Fitting a nanobody to a Dictyoglomus transcriptional regulatory protein

A surface that mixes greasy side chains with charges of both signs is an awkward thing to bind. The partner has to cover the nonpolar parts closely, yet any charge it buries loses its surrounding water and needs something in return. The site here, a largely helical face of a transcriptional regulatory protein from Dictyoglomus, posed that problem. All the structures and binding outcomes below were computed, and none was measured.

Target sequence: MKKILIVEDEQNVRGLIKETLEFLNKYEIHEAGTGKEALEKIKELNPDLVILDIMLPDIDGYTICEQIKEDPSLNSLVLILTARSSDLDKRVGYSMGADDYMTKPFGLADLITRVENLLGE

Starting nanobody sequence: QVQLVESGGGLVQAGGSLRLSCAASGSISSNYIEGWYRQAPGKQRELVAAIDDDGSTKYADSVKGRFTISRDNAKNTVYLQMNSLKPGDTAVYYCNLRLLGPGGTKKYWGQGTQVTVSS

Folding the sequences together gives this model.
Amino acid sequence: MKKILIVEDEQNVRGLIKETLEFLNKYEIHEAGTGKEALEKIKELNPDLVILDIMLPDIDGYTICEQIKEDPSLNSLVLILTARSSDLDKRVGYSMGADDYMTKPFGLADLITRVENLLGE
Amino acid sequence: QVQLVESGGGLVQAGGSLRLSCAASGSISSNYIEGWYRQAPGKQRELVAAIDDDGSTKYADSVKGRFTISRDNAKNTVYLQMNSLKPGDTAVYYCNLRLLGPGGTKKYWGQGTQVTVSS
């Protein structure tokens, strides 16, 4: 069963993503509300997908994305999901190795489609 | 090959200004992002400001309105003008160049320059 880590500091958004993906009954869902918690869980779980908000209270989400992609022991895909929507914001994210970039507000069907495309389903 | 050399760091009182420079040697193609990152002791490195080959800029929320990134194409040099400095800006500042290409992103880092803001 594929593992997904949701990194999002706002509890309502994090819960919505979790409930949406759990409805599919295909994934093991984990959560982190801070960048520090995310880095700990990424190392522990080596998740297949990290859904990552850039705007975290403690650690720049770009830093987390780049650390995932620079670590040869990790195989995680990264879907950035954030309110940062400029073309340069997206270019920075992809330059750090992000596999996809999705802006808030988002549609639940669009979230599902992107997750299924990344995980090969 | 590209080499990046930072300069302009130092000690400054709160409220003061510094200008960081990052000179690039070598050939830089189109489709790039240049940026300044900083790392304070015990903290993760963070993006401070970025500028791309189109001249678009972005800034960390903590520095918006105080810092300005710019580029002099003739000198192949990127600058960070830092005004209204605060003790929380104390860090090692790193210049970064990302070349975006069909084979992926190629990254170059400078050696870092220390900025210390005293109260």
């Amino acid at each position: 069963m594929k593992k997904i880590l949701i990194v999002e500091d706002e509890q309502n958004v994090r819960g919505l993503i979790k409930e949406t993906l759990e409805f599919l009954n295909k994934y093991e869902i984990h959560e982190a509300g801070t960048g520090k918690e995310a880095l700990e869980k990424i190392k522990e779980l080596n998740p297949d997908l990290v859904i990552l908000d850039i705007m975290l209270p403690d650690i720049d989400g770009y830093t987390i994305c780049e650390q995932i992609k620079e670590d040869p022991s990790l195989n995680s895909l990264v879907l950035i999901l954030t309110a940062r929507s400029s073309d340069l914001d997206k270019r920075v994210g992809y330059s750090m190795g992000a596999d996809d970039y999705m802006t808030k507000p988002f549609g639940l069907a669009d979230l599902i489609t992107r997750v299924e495309n990344l995980l090969g389903e | 090959q590209v080499q990046l050399v930072e300069s302009g760091g130092g000690l400054v009182q709160a409220g003061g200004s510094l200008r960081l420079s990052c000179a690039a040697s070598g050939s830089i193609s189109s489709n790039y992002i240049e940026g300044w990152y900083r790392q304070a002791p015990g903290k993760q490195r963070e993006l401070v400001a970025a500028i791309d080959d189109d001249g678009s800029t972005k800034y960390a929320d903590s520095v918006k309105g105080r810092f300005t990134i710019s580029r002099d194409n003739a000198k192949n040099t990127v600058y960070l003008q830092m005004n209204s400095l605060k003790p929380g800006d104390t860090a090692v500042y790193y210049c970064n160049l990302r070349l975006l290409g069909p084979g992926g992103t190629k990254k170059y880092w400078g050696q870092g320059t220390q900025v210390t803001v005293s109260s």

Residues are numbered sequentially along each chain, without an antibody numbering scheme. In the starting model, the binder's CDR1 and CDR2 loops gathered around target L88, R91 and V92, while CDR3 reached target E66, E70, S95 and M96. The framework also took part, lying along target I59, D60, Y62, T63 and Q67. Each step made substitutions in the best design so far and was judged against it.

The first step combined D53E, T57L and R98M in the binder. D53 had formed a salt bridge with target R91, and T57 had grazed target L88. R98 had paired with target E66, hydrogen-bonded to the backbone of target S95 and rested against target M96. Owing to these substitutions, the complex was predicted to weaken greatly, and they were dropped. The variant could not be placed reliably on the target. Methionine cannot replace arginine's charge, which may have mattered, but the three changes were not separated.

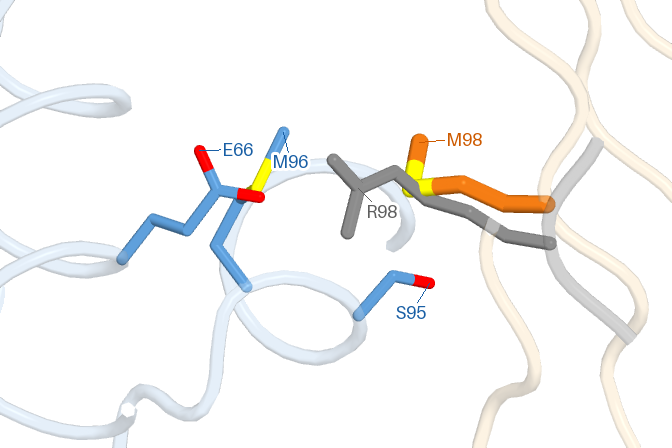
R98M beside target E66, S95 and M96, with the old side chain in gray, the new one in orange and target residues in blue. These views use one predicted model apiece and draw its polar contacts as dashes; only those that persist from model to model count as bonds in the text.

Next came D52E alone. This CDR2 aspartate had nestled against target L88 and R91, forming a salt bridge with the latter. The binder with D52E was predicted to underperform the starting design by a wide margin, and no dependable binding arrangement emerged. Glutamate keeps the charge and adds only a methylene group, so the likely trouble was extra length in a confined spot.

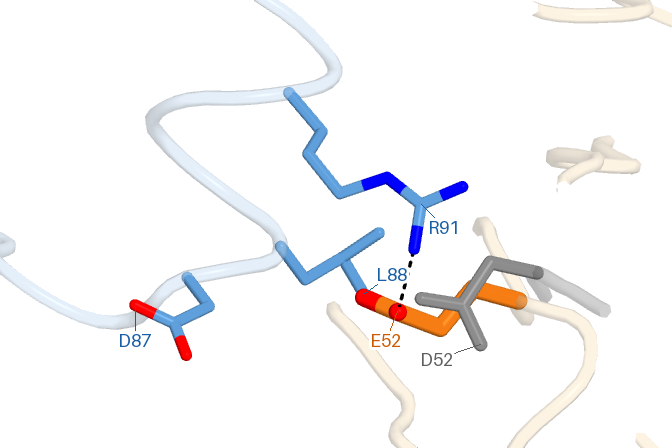
D52E with target D87, L88 and R91.

R98L then changed only the CDR3 arginine that touched target E66, S95 and M96. Think of it as a large downgrade to predicted binding. The starting design stayed, and the variant's position on the target was uncertain. Leucine offers nothing to a carboxylate or a backbone carbonyl, and its branched shape may also have fitted poorly where a slender arginine had lain.

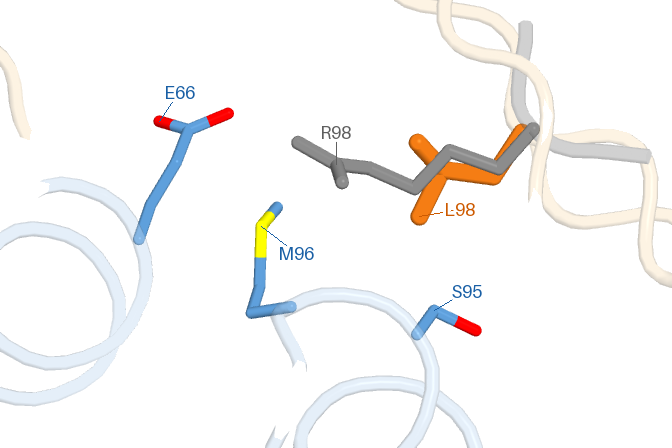
R98L with target E66, S95 and M96.

The following step brought S29A, Y32F and K58M. Binder S29 had made no lasting contact, Y32 had brushed target R91, and K58 had lain against target L88 and D89, with a salt bridge to D89. This variant's affinity was estimated to be higher than that of the starting design, and all three substitutions were carried forward. A29 and F32 engaged the target as little as their predecessors had. M58 gave up the salt bridge and settled against target Y62, L88 and V92, while the backbone of binder Y59 gained a hydrogen bond to target R84. A flexible nonpolar side chain plausibly suited that hydrophobic cluster better than lysine, although its contribution was never isolated.

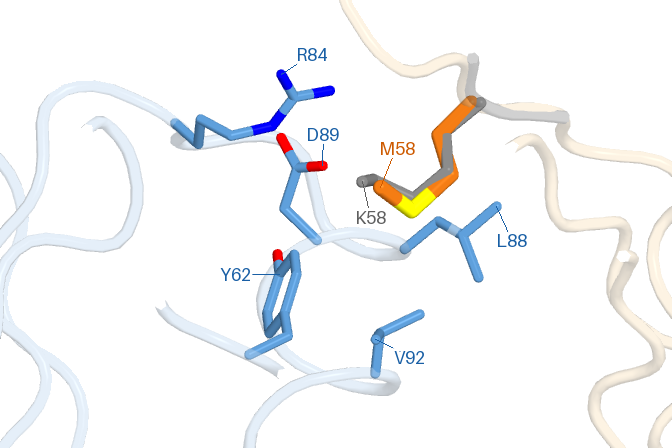
K58M with target Y62, R84, L88, D89 and V92.

I33D, D54Y and T57M were tried together. Binder I33 had sat against target L88, R91 and V92, whereas D54 had only skimmed target R91, and T57 target L88. The model said the set weakened the interface severely, and it was discarded with no trustworthy structure to inspect. Putting a carboxylate against leucine and valine is a likely cost, though the two bulkier replacements could have contributed.

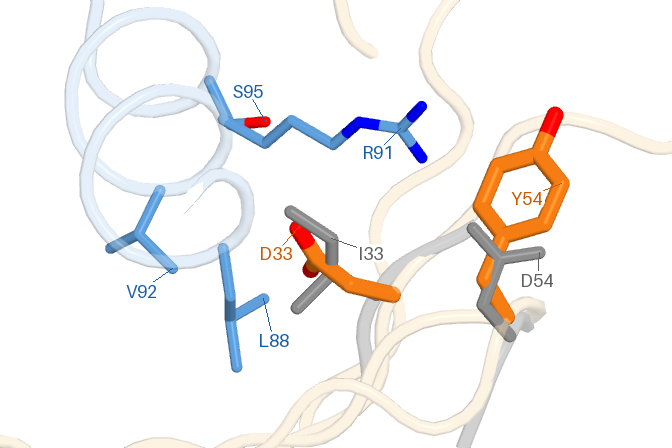
I33D and D54Y with target L88, R91, V92 and S95.

Another step joined D52V, D53E and Y59R. Both binder aspartates had formed salt bridges with target R91, and Y59 had reached target R84 through its backbone. The variant probably bound far less strongly, going by the prediction, and found no convincing placement. Valine branches close to the backbone and might have crowded position 52, while the new arginine might have repelled target R84. Neither explanation was tested separately.

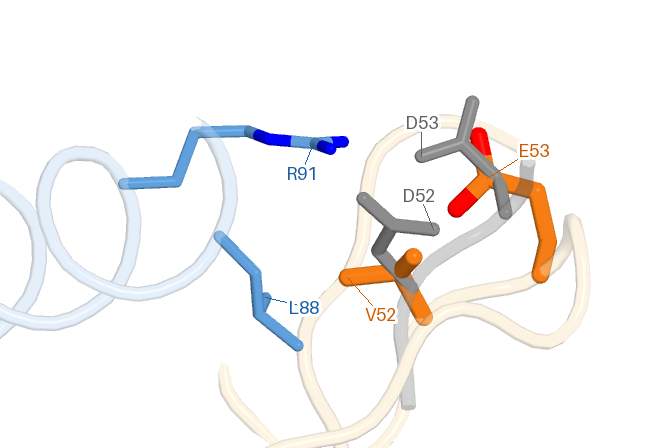
D52V and D53E with target L88 and R91.

I33M, T57H and T105S followed. Binder I33 had covered target L88, R91 and V92, while T57 and T105 had lightly touched target L88 and S95, respectively. With these substitutions, the computed complex weakened sharply and its geometry was left unresolved, so none was kept. Methionine is hydrophobic but shaped differently from isoleucine. Position 33 may therefore have needed a particular shape, unless the changes at 57 or 105 were responsible.

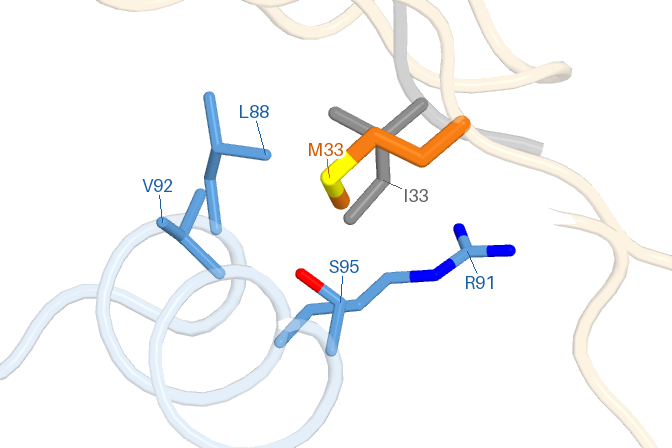
I33M with target L88, R91, V92 and S95.

The next combination was D53N, S56R and R98A. Binder D53 had paired with target R91, S56 had leaned on target L88, and R98 had engaged target E66, S95 and M96. This binder was predicted to underperform the best design so far and was set aside. N53 held target R91 by a hydrogen bond in place of the salt bridge. R56 still touched target L88 and gained a salt bridge with target D87, but brought its positive charge close to target R91. A98 lost hold of the target, and binder K107 traded its salt bridge with target E70 for a hydrogen bond to the backbone of target S95. The new pairing apparently failed to repay the lost ones and the repulsion.

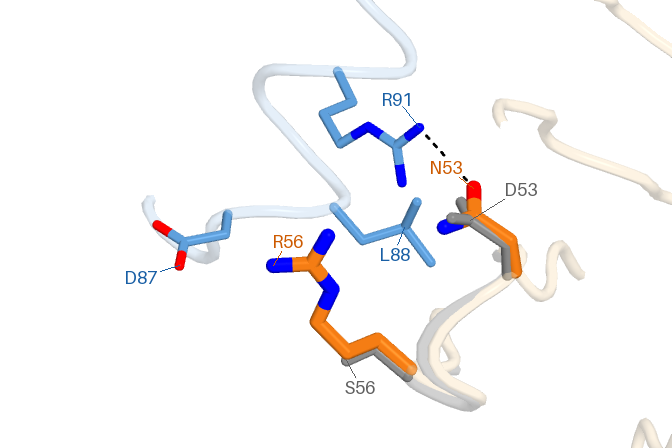
S56R and D53N with target D87, L88 and R91.

Then came I33V, A50S and L100Y. Binder I33 had rested on target L88, R91 and V92, A50 had just reached target L88 and V92, and L100 had lain against target S95. The set amounted to a major downgrade in predicted binding, with no credible arrangement of the complex, and was dropped. Valine would cover less of the nonpolar patch, serine would put a hydroxyl beside it, and tyrosine would need more room than leucine. Any of these could have been costly.

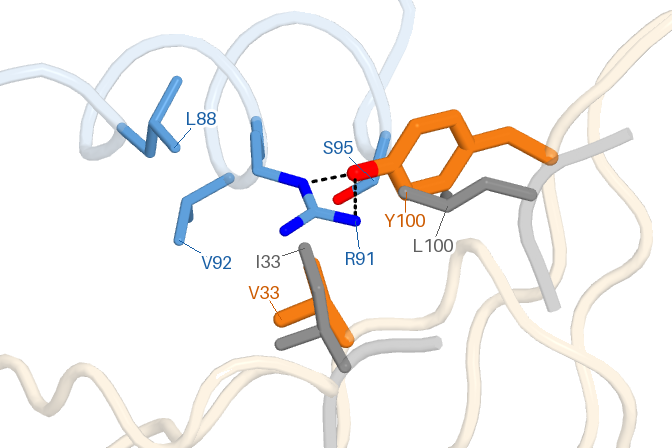
I33V and L100Y with target L88, R91, V92 and S95.

N31D changed a CDR1 asparagine that had hydrogen-bonded to target R91. The variant's affinity was estimated to be close to that of the best design so far, which stayed in place. D31 made only glancing contact with target R91, and binder R98 lost its hydrogen bond to the backbone of target S95. An acid near an arginine evidently did not guarantee a salt bridge, perhaps because the carboxylate remained mostly in water.

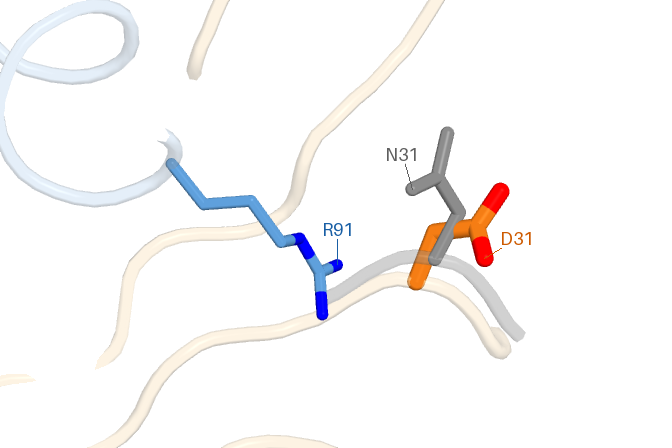
N31D with target R91.

L100F replaced the CDR3 leucine lying against target S95. According to the model, it weakened the interface, and leucine was retained. F100 touched the same serine and found no additional partner. The contacts did not explain the loss, though a rigid ring may have fitted less comfortably there.

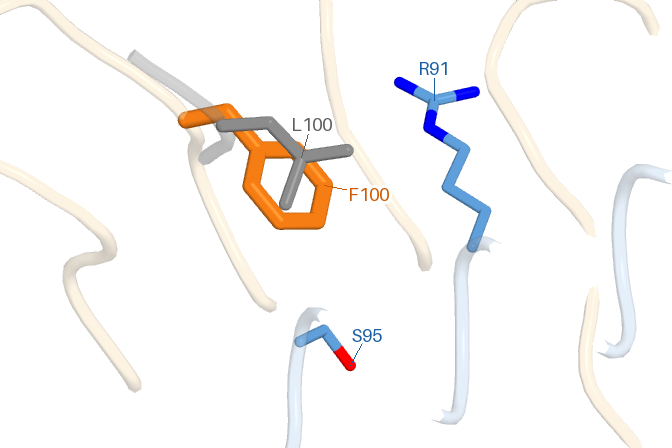
L100F with target R91 and S95.

G103S altered a CDR3 glycine that had no persistent contact with the target. In the prediction, the variant probably bound about as strongly, and it was not adopted. S103 also stayed clear of the target, suggesting that the loop had room for a small side chain but no use for it.

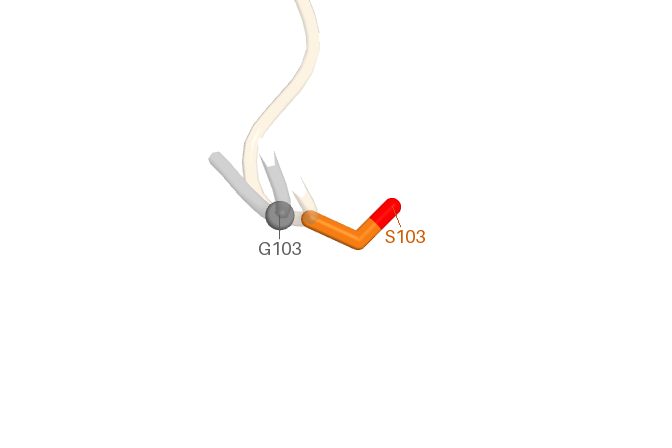
G103S, with no target residue close enough to be drawn.

E34M changed a binder glutamate at the end of CDR1, also without lasting target contact. Owing to E34M, the complex was predicted to strengthen, and the substitution was carried forward. M34 made no steady contact either, so the contacts offered no explanation. This position usually points into a nanobody's core, where methionine is common, and replacing a charge there may have steadied the loop carrying binder I33.

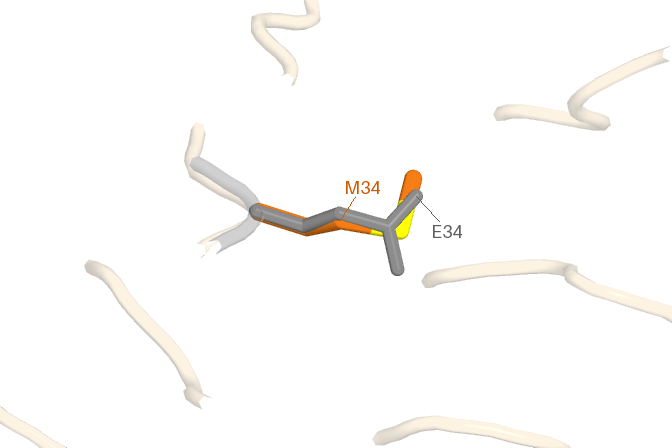
E34M, with no target residue close enough to be drawn.

D52L returned to the binder aspartate that lay against target L88 and paired with target R91. The binder with D52L was predicted to fall far short of the best design so far, and its docking was too uncertain to interpret. Leucine might seem a natural partner for target L88, but like glutamate it is bulkier than aspartate, again suggesting limited room.

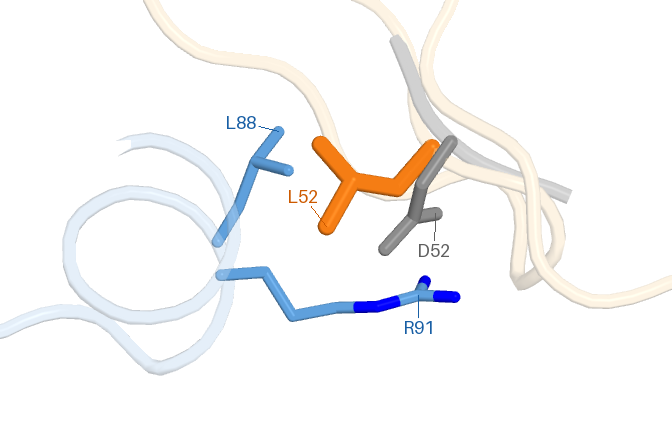
D52L with target L88 and R91, the variant overlaid on the earlier design's pose.

T57S, R98K and K107R were made together. Binder T57 had grazed target L88, R98 had paired with target E66 and touched target M96, and K107 had formed salt bridges with target E66 and E70. Think of the trio as a steep downgrade to modelled binding, and none of it was kept. S57 still grazed target L88, and K98 preserved the E66 salt bridge while touching target S95 and M96. R107, however, lost its salt bridges and hydrogen-bonded to the backbone of target S95, and binder I33 slipped off target L88. Although every charge was conserved, the altered side-chain shapes seem to have disturbed the fit.

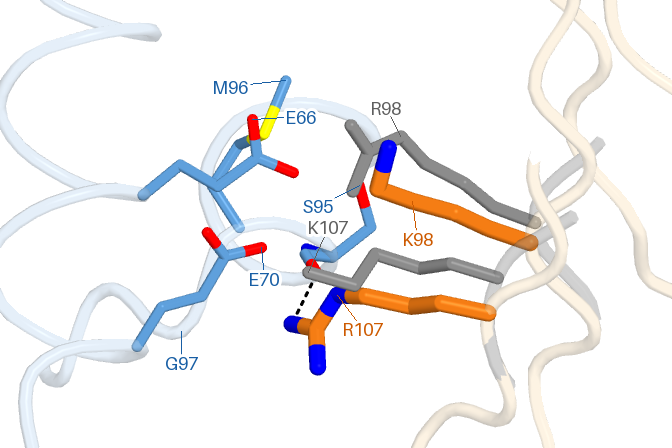
R98K and K107R with target E66, E70, S95, M96 and G97.

D52G removed the binder side chain that had touched target L88 and formed a salt bridge with target R91. The variant's affinity was estimated to be about level with that of the best design so far, so aspartate stayed. G52 hardly reached either residue, and binder S56 lost contact with target L88, but the backbone of binder F32 gained a hydrogen bond to target R91. The salt bridge thus appeared dispensable. Crowding better explained why glutamate, leucine and the valine-containing combination had fared so poorly.

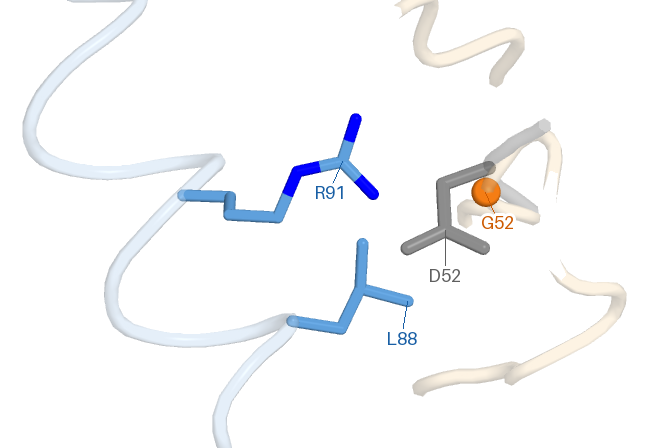
D52G with target L88 and R91.

The best design overall carried S29A, Y32F, E34M and K58M. It was predicted to bind far better than the starting nanobody, and its interface was modelled with confidence.

Final nanobody sequence: QVQLVESGGGLVQAGGSLRLSCAASGSIASNFIMGWYRQAPGKQRELVAAIDDDGSTMYADSVKGRFTISRDNAKNTVYLQMNSLKPGDTAVYYCNLRLLGPGGTKKYWGQGTQVTVSS

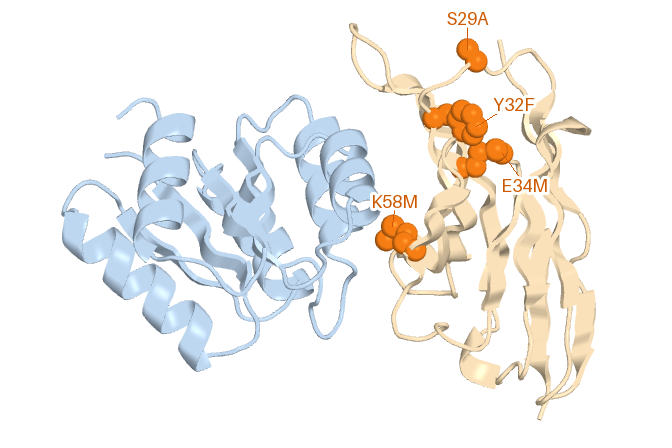
The whole final complex, with the target in pale blue, the binder in pale orange and side chains that differ from the start as orange spheres.

The predictions favor a binder that covers target Y62, L88 and V92 with well-fitted nonpolar side chains, here isoleucine at 33 and methionine at 58, although both were judged only in combinations. Around target R91 they favor aspartate or glycine at binder position 52, with D53 supplying a salt bridge and position 31 accepting asparagine or aspartate. Target E66 and E70 appear best served by binder R98 and K107, and target S95 by leucine at 100 rather than an aromatic ring. Away from the contact surface, methionine is preferred to glutamate at binder position 34. Binder Y37, Q44, R45, L47 and D61 complete the modelled interface but were never varied. The predictions argue against added bulk at binder position 52, stripping the charge from 98, crowding target R91 with another positive charge, and assuming that a swap is harmless because it preserves charge.